# Side-chain replacements in an antibody Fv against a Streptomyces acyl carrier protein

The target is an acyl carrier protein from Streptomyces: MTSSAAPLTTTEGIQTWLRARVSHYVNIPVEQIRIDVRLTDYGMDSLAALTFSGEIEDEYGIEVPATMAWDHPTIVAISVLLRRRIDDAATAS

The starting Fv, numbered sequentially along each chain, is: VH: QVHLEESGGGLVKPGGSLRLSCVASGFTFSVAFMSWIRQAPGKGLEWLSYINGDGSKTSNADSMKGRFTISRDNARSSLYLQVHSLRVEDTAVYYCARSNYDTEHKAQFLKHWGQGTLVTVSS VL: QSALTQPPSASGTPGQRVTISCSGSSSNIGSNVVHWYQQLPGTAPKLLIYSNNKRPSGVPDRFSGSRSGTSASLAISGLRSEDEADYYCAAFDSSVNLGVFGTGTKVTVL

The predicted pose of the binder on its target:
């Protein structure tokens, strides 16, 4: 069973989780975190970005590139990457 | 942060049954491939079974076929191993483990382990 | 065979390099990447190397791995007393659709 109102594996669930974590790293209330704004525009630095990437790997059990926050600079772009990798992992043997 | 805790082990007579449990926290349990591994006293590791995130795919070692069932309850973040017809040679520490996925090689590997639960099968 | 073959033991003195072999078949190591697990006495196994040669965060670079043909090797350079443990290789085996572990190698630091 995957369901809550916003399961973490759906786009909405992933984005909700990412907004909360970005809010933590940049110290901005979660309701002010937009999914289409560059993380660096919120002041995310390179140490925070590495820590964030490690947290994503622990949360979803998938590897993400060390350059994720630069190559995918918004929550929406990161959520597309994560959906693809979660789906790919689900079909692996 | 990732935490796995096994329970349900104990002393049981040959022919008996047990349900082993593994409660998970600190991650999105519903996407994780989970495994059971056992280790008999003084012996090596044996990979018993795995189950994918939604429970639609499982695989079991031939040695366990017909005697045990892996399952999961994603609402409770819990993994189970139901074992029937226990034998003395099933005496072991039983570990649950969570896989991480290597995108480059399309491969699962056991990154996080619990501390195990001991099953002793003896008369 | 359902298990990967490892030597039962290996030893070295502090500072030496120790290697551990892992021999499999075309259905496991020959087709799939190899992982290595360390088990300190009385503890659960811990991931040491994954996907042949990758180190997870926190594993020192003196641990390295390789895979060639149907065999794999773990190397421990600069051997230290804390490396005294059991070491297991593992690989997915397509013939049984499940991972298989090696037989295990006890490393002793002399």
């Amino acid at each position: 069973m995957t369901s809550s109102a916003a399961p973490l594996t759906t786009t909405e669930g992933i984005q909700t989780w990412l907004r909360a974590r970005v809010s933590h790293y940049v110290n901005i209330p979660v309701e002010q975190i937009r999914i289409d704004v560059r993380l660096t525009d919120y002041g995310m630095d390179s140490l925070a970005a590495l820590t964030f990437s490690g947290e994503i790997e622990d949360e979803y059990g998938i590897e993400v590139p060390a350059t994720m926050a630069w190559d995918h600079p918004t929550i929406v772009a990161i959520s597309v990457l994560l959906r693809r990798r979660i789906d790919d992992a689900a079909t692996a043997s | 942060q990732v935490h796995l805790e096994e329970s349900g082990g104990g002393l049981v007579k040959p022919g008996g049954s047990l349900r082993l449990s593994c409660v998970a926290s600190g991650f999105t349990f519903s996407v994780a491939f989970m495994s059971w591994i056992r280790q008999a006293p003084g012996k090596g590791l044996e990979w018993l079974s795995y189950i994918n995130g939604d429970g639609s795919k499982t695989s079991n070692a031939d040695s366990m076929k017909g005697r045990f069932t892996i399952s999961r309850d994603n609402a409770r973040s819990s993994l189970y191993l139901q074992v029937h017809s226990l034998r003395v040679e099933d005496t072991a520490v039983y570990y649950c483990a969570r896989s991480n996925y290597d995108t480059e090689h399309k491969a699962q590997f056991l990154k996080h382990w619990g501390q195990g639960t001991l099953v002793t099968v003896s008369s | 065979q359902s298990a990967l073959t490892q030597p039962p033991s290996a030893s070295g003195t502090p500072g030496q390099r120790v290697t551990i072999s892992c021999s499999g078949s075309s259905s496991n190591i020959g087709s799939n990447v190899v992982h290595w697990y360390q088990q300190l006495p009385g503890t659960a196994p811990k991931l040491l190397i994954y996907s042949n040669n990758k180190r997870p965060s926190g594993v020192p670079d003196r641990f390295s791995g390789s895979r060639s043909g149907t065999s794999a090797s773990l190397a421990i350079s600069g051997l230290r007393s804390e490396d005294e443990a059991d070491y297991y290789c593992a690989a997915f085996d397509s013939s049984v659709n499940l991972g298989v572990f090696g037989t295990g190698t006890k490393v002793t630091v002399l």

All structures, and all judgements of whether binding rises, falls or holds, are computed rather than measured.

## 1. Heavy S99->G

Variant heavy S99->G is modelled as an improved binder and becomes the baseline. Serine and glycine at this CDR-H3 position both merely graze target G61. Elsewhere, heavy N52 and R98 gain hydrogen bonds to the backbone of target A90 and E59 respectively, while heavy V2 leaves target D58. Glycine may help indirectly, by letting the loop settle differently.

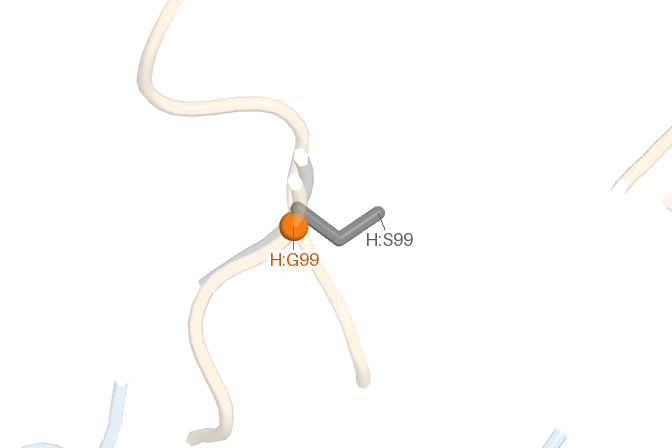
Heavy S99->G, with the old side chain gray and the new orange; target residues, blue in close-ups, are too distant to appear here. Throughout, dashed lines are the polar contacts of just the one model drawn; a bond that most other predictions lack is treated as absent in the text.

## 2. Heavy N100->K

Incorporating heavy N100->K is expected to reduce affinity. The CDR-H3 asparagine rests against target G61; lysine keeps that contact, reaches target I62 and E63, and forms a salt bridge with target E57. These added contacts do not explain the decline, and asparagine stays.

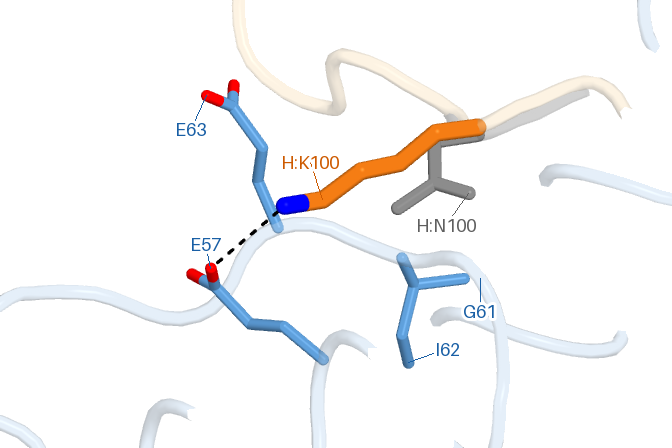
Heavy N100->K beside target E57, G61, I62 and E63.

## 3. Heavy Y101->P

Heavy Y101->P, compared with the baseline, is predicted to reduce affinity greatly. The CDR-H3 tyrosine pairs its backbone with those of target G61 and E63, lies against target I62, D88, A89 and A92, and hydrogen-bonds to D88. Proline retains only packing with target G61, I62 and A89. Its lack of both an amide hydrogen and an aromatic ring probably accounts for the loss.

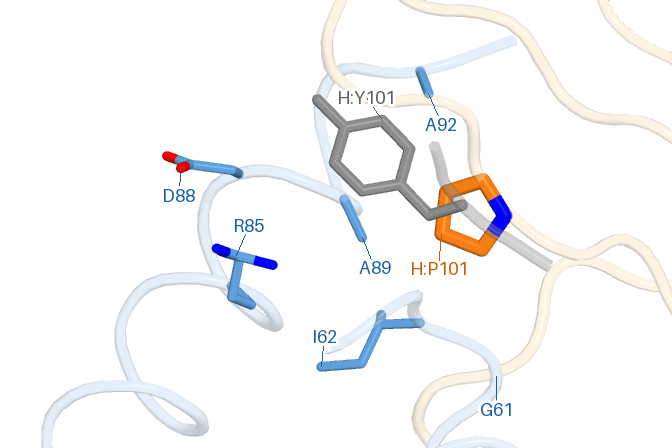
Heavy Y101->P among target G61, I62, R85, D88, A89 and A92.

## 4. Heavy V31->S

Predicted binding by the heavy V31->S variant falls far behind that of the baseline. In CDR-H1, valine nestles against target T9, Y60 and I86, whereas serine only skims T9 and Y60. A small polar side chain seems a poor match for this largely hydrophobic patch.

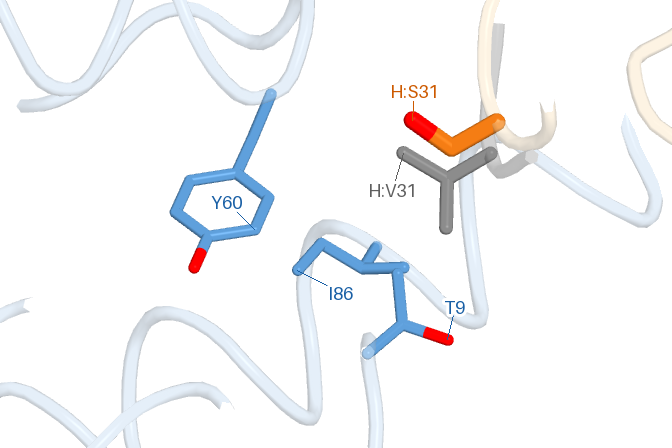
Heavy V31->S with target T9, Y60 and I86.

## 5. Heavy D102->K/light F92->Q

The computed change in binding for heavy D102->K/light F92->Q is a large decrease. In the baseline, the CDR-H3 aspartate sits near the like charge of target E63, and the CDR-L3 phenylalanine contacts target S93. Although lysine could in principle relieve the repulsion, the variant cannot be placed reliably on the target, and the effects of its replacements cannot be separated.

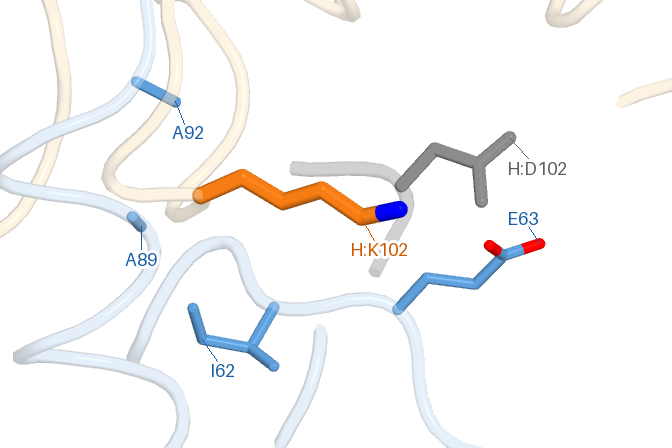
Heavy D102->K, superposed on the baseline pose, with target I62, E63, A89 and A92.

## 6. Heavy Y101->E

Variant heavy Y101->E is modelled as a severely compromised binder. Glutamate preserves the backbone hydrogen bonds to target G61 and E63, but packs only against target A89 and loses the hydrogen bond to target D88. Backbone pairing therefore appears insufficient without the tyrosine side chain.

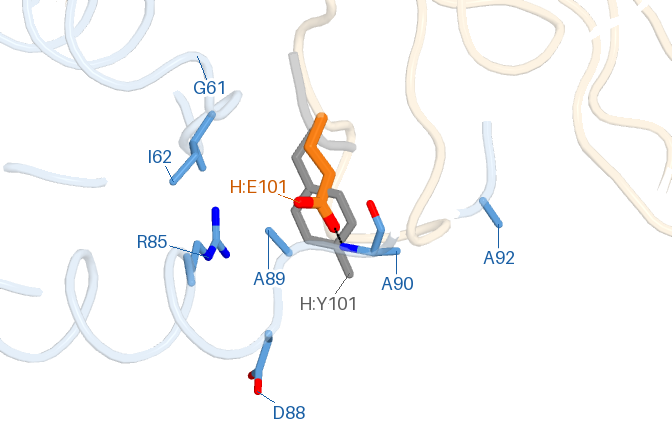
Heavy Y101->E among target G61, I62, R85, D88, A89, A90 and A92.

## 7. Heavy D102->F

Incorporating heavy D102->F is expected to reduce affinity sharply. Phenylalanine removes the negative charge near target E63, yet no dependable bound arrangement emerges. The aspartate may support the conformation of CDR-H3, since its target contacts do not explain its value.

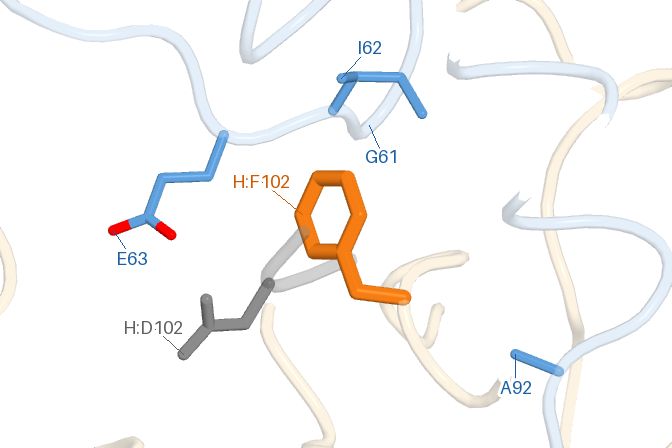
Heavy D102->F, overlaid on the baseline pose, with target G61, I62, E63 and A92.

## 8. Heavy Q108->N/light Y50->R

Heavy Q108->N/light Y50->R is predicted to enhance affinity over the baseline, and both replacements are carried forward. In CDR-H3, glutamine lies against target S93, while the shorter asparagine only brushes target A92 and S93. In the light framework, arginine keeps the tyrosine's packing against target E63 and exchanges its hydrogen bond for a salt bridge.

Nearby, heavy N100 gains hydrogen bonds to target E63 and the backbone of target E57. Heavy D102 no longer crowds the charge of target E63, though light K54 loses its salt bridge there. Better pairing around this glutamate is a plausible cause, but neither replacement can be credited alone.

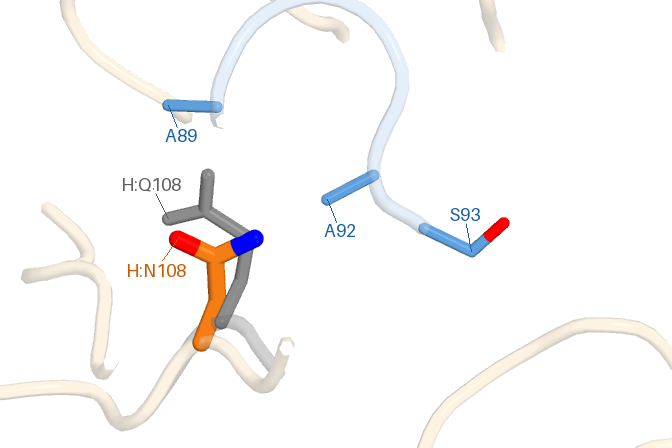
Heavy Q108->N near target A89, A92 and S93.

## 9. Heavy N108->G

Computed binding by the heavy N108->G variant trails that of the new baseline. Glycine gives up the faint contact with target A92 and S93. Hydrogen bonds from heavy N52 to target A90 and from heavy Y101 to target D88 also disappear, although heavy E104 gains a salt bridge with target R85. Added flexibility here may unsettle neighbouring contacts.

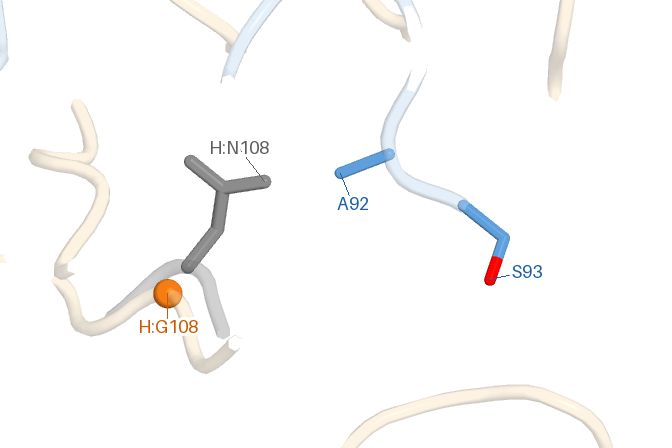
Heavy N108->G near target A92 and S93.

## 10. Heavy D102->N/heavy A107->S

For heavy D102->N/heavy A107->S, the predicted change in binding is a steep decrease. Beforehand, the aspartate scarcely meets target E63, and the alanine, also in CDR-H3, has no persistent target contact. Afterwards, the complex cannot be modelled with confidence. A disturbed loop shape is possible, and either replacement could be responsible.

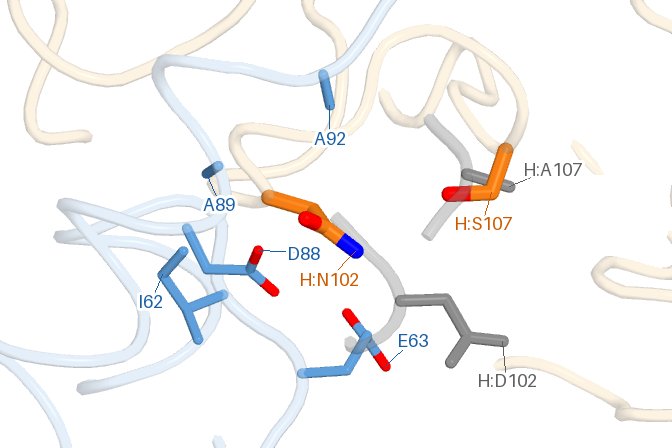
Heavy D102->N/heavy A107->S, superposed on the baseline pose, with target I62, E63, D88, A89 and A92.

## 11. Heavy T103->Y

Variant heavy T103->Y is modelled as roughly equivalent to the baseline. Threonine and tyrosine both lean on target R85, so this CDR-H3 position appears to accept a ring without profiting from it. Threonine is retained.

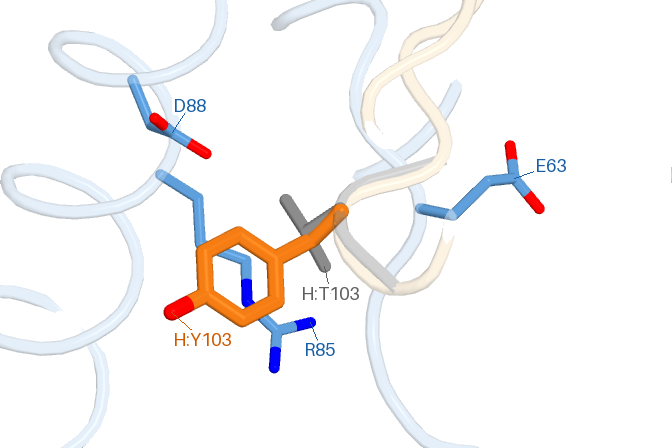
Heavy T103->Y with target E63, R85 and D88.

## 12. Heavy F109->L

Incorporating heavy F109->L is expected to lower affinity substantially. The CDR-H3 phenylalanine lies against target E63; with leucine, the Fv finds no well-defined placement. Since leucine is also hydrophobic, the size or flat shape of the ring may be what matters.

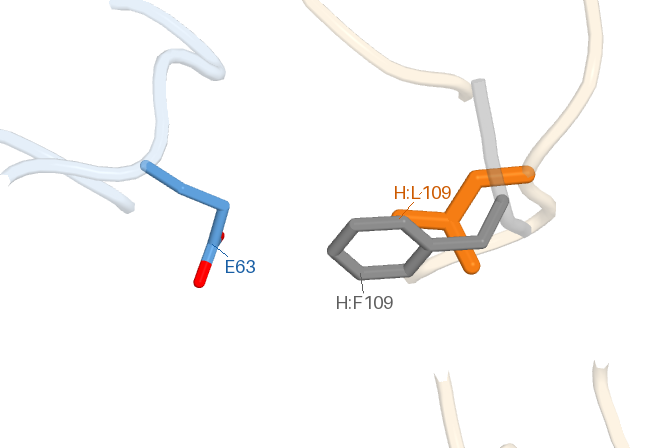
Heavy F109->L, overlaid on the baseline pose, beside target E63.

## 13. Heavy N100->D

Relative to the baseline, heavy N100->D is predicted to reduce affinity. Aspartate still touches target G61 but loses the hydrogen bonds to target E63 and the backbone of target E57. Salt bridges from heavy K106 to target D88 and from heavy K111 to target D58 also vanish. As lysine fares worse too, this site seems to prefer a neutral amide to either charge.

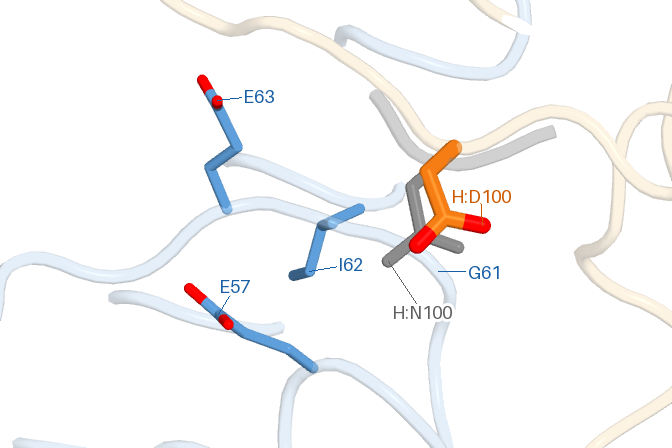
Heavy N100->D beside target E57, G61, I62 and E63.

## 14. Heavy K106->H

Predicted binding by the heavy K106->H variant surpasses that of the baseline, which it replaces. The CDR-H3 lysine forms a salt bridge with target D88; histidine instead hydrogen-bonds to target T91 and fits against T91 and A92. Heavy N108 also gains backbone pairing with target S93. This closer fit to the target's C-terminus apparently outweighs losing the salt bridge, the hydrogen bond from heavy Y101 to target D88, and the contact of heavy V31 with target Y60.

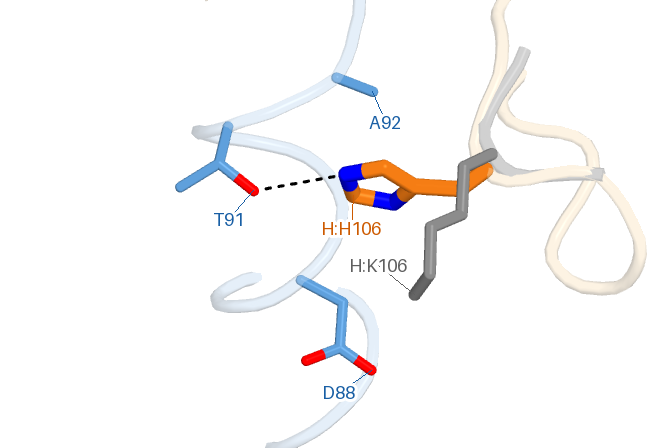
Heavy K106->H with target D88, T91 and A92.

## 15. Heavy A107->F

The computed effect of heavy A107->F is a large decrease in binding. Alanine only just reaches target A92 and S93, and the phenylalanine variant yields no trustworthy complex. The loop may need alanine's compactness here, although the contacts cannot establish this.

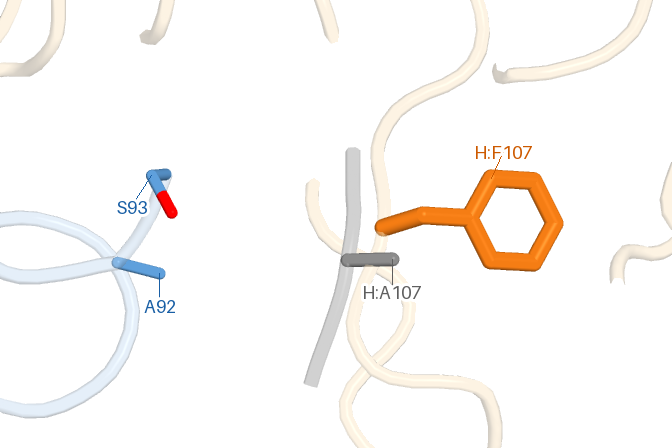
Heavy A107->F near target A92 and S93.

## 16. Heavy V31->F/heavy Y101->R

Variant heavy V31->F/heavy Y101->R is modelled as a much weaker binder. Phenylalanine keeps the valine's contacts with target T9 and I86 and adds target L8 and Y60. Arginine preserves the tyrosine's backbone pairing and forms a salt bridge with target D88, but loses target I62. Removal of the tyrosine is a likely cause, given the proline and glutamate results, but the phenylalanine may also contribute.

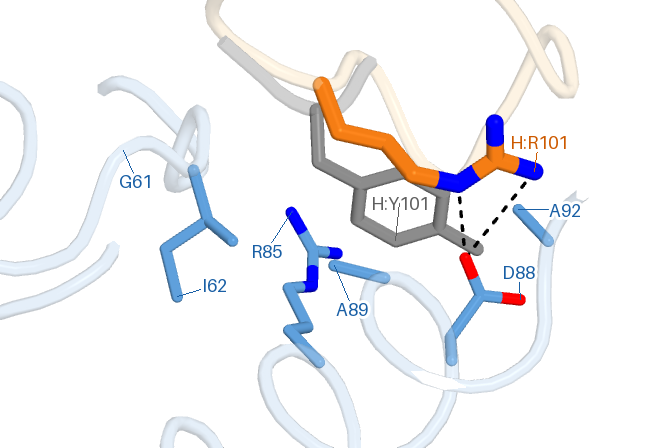
Heavy Y101->R among target G61, I62, R85, D88, A89 and A92.

## 17. Heavy F27->D

Incorporating heavy F27->D is expected to reduce affinity greatly. The CDR-H1 phenylalanine rests on target E59, which aspartate hardly contacts. Heavy T28 rearranges its hydrogen bonding to that glutamate, and heavy V31 loses target I86. Exchanging a ring for a negative charge beside an acidic residue plausibly shifts the loop.

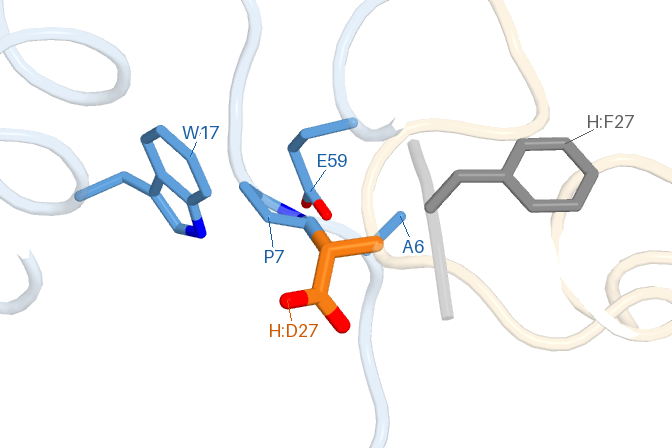
Heavy F27->D, with the baseline binder laid onto the new pose, near target A6, P7, W17 and E59.

## The resulting design and the target's preferences

The best design carries heavy S99->G/heavy K106->H/heavy Q108->N/light Y50->R. It has a confidently modelled interface and is predicted to bind far better than the starting Fv.

Its sequence is: VH: QVHLEESGGGLVKPGGSLRLSCVASGFTFSVAFMSWIRQAPGKGLEWLSYINGDGSKTSNADSMKGRFTISRDNARSSLYLQVHSLRVEDTAVYYCARGNYDTEHHANFLKHWGQGTLVTVSS VL: QSALTQPPSASGTPGQRVTISCSGSSSNIGSNVVHWYQQLPGTAPKLLIRSNNKRPSGVPDRFSGSRSGTSASLAISGLRSEDEADYYCAAFDSSVNLGVFGTGTKVTVL

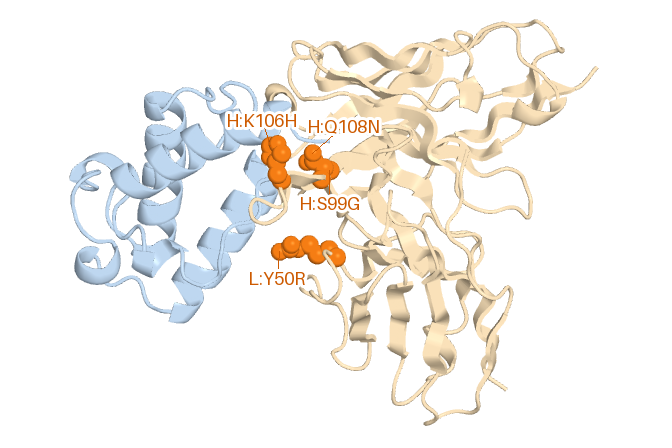
The whole final complex, with the target pale blue, the binder pale orange and side chains that differ from the start as orange spheres.

The predictions favor an interface centred on CDR-H3, with tyrosine at heavy 101 spanning the target's G61–E63 loop and C-terminal helix. Around target E63, they favor a neutral amide at heavy 100, an aromatic ring at heavy 109, and arginine at light 50, the last assessed only together with asparagine at heavy 108. Histidine at heavy 106 suits target T91 and A92, and glycine is preferred at heavy 99. In CDR-H1, phenylalanine at heavy 27 and valine at heavy 31 supply packing on either side of heavy T28, which hydrogen-bonds to target E59.

The predictions disfavor charge at heavy 100, small polar residues at heavy 27 or 31, bulk at heavy 107, glycine at heavy 108, and replacement of heavy Y101, D102 or F109. Although the target surface is acidic, they favor positive charge only at particular sites, alongside close packing and neutral hydrogen-bonding side chains.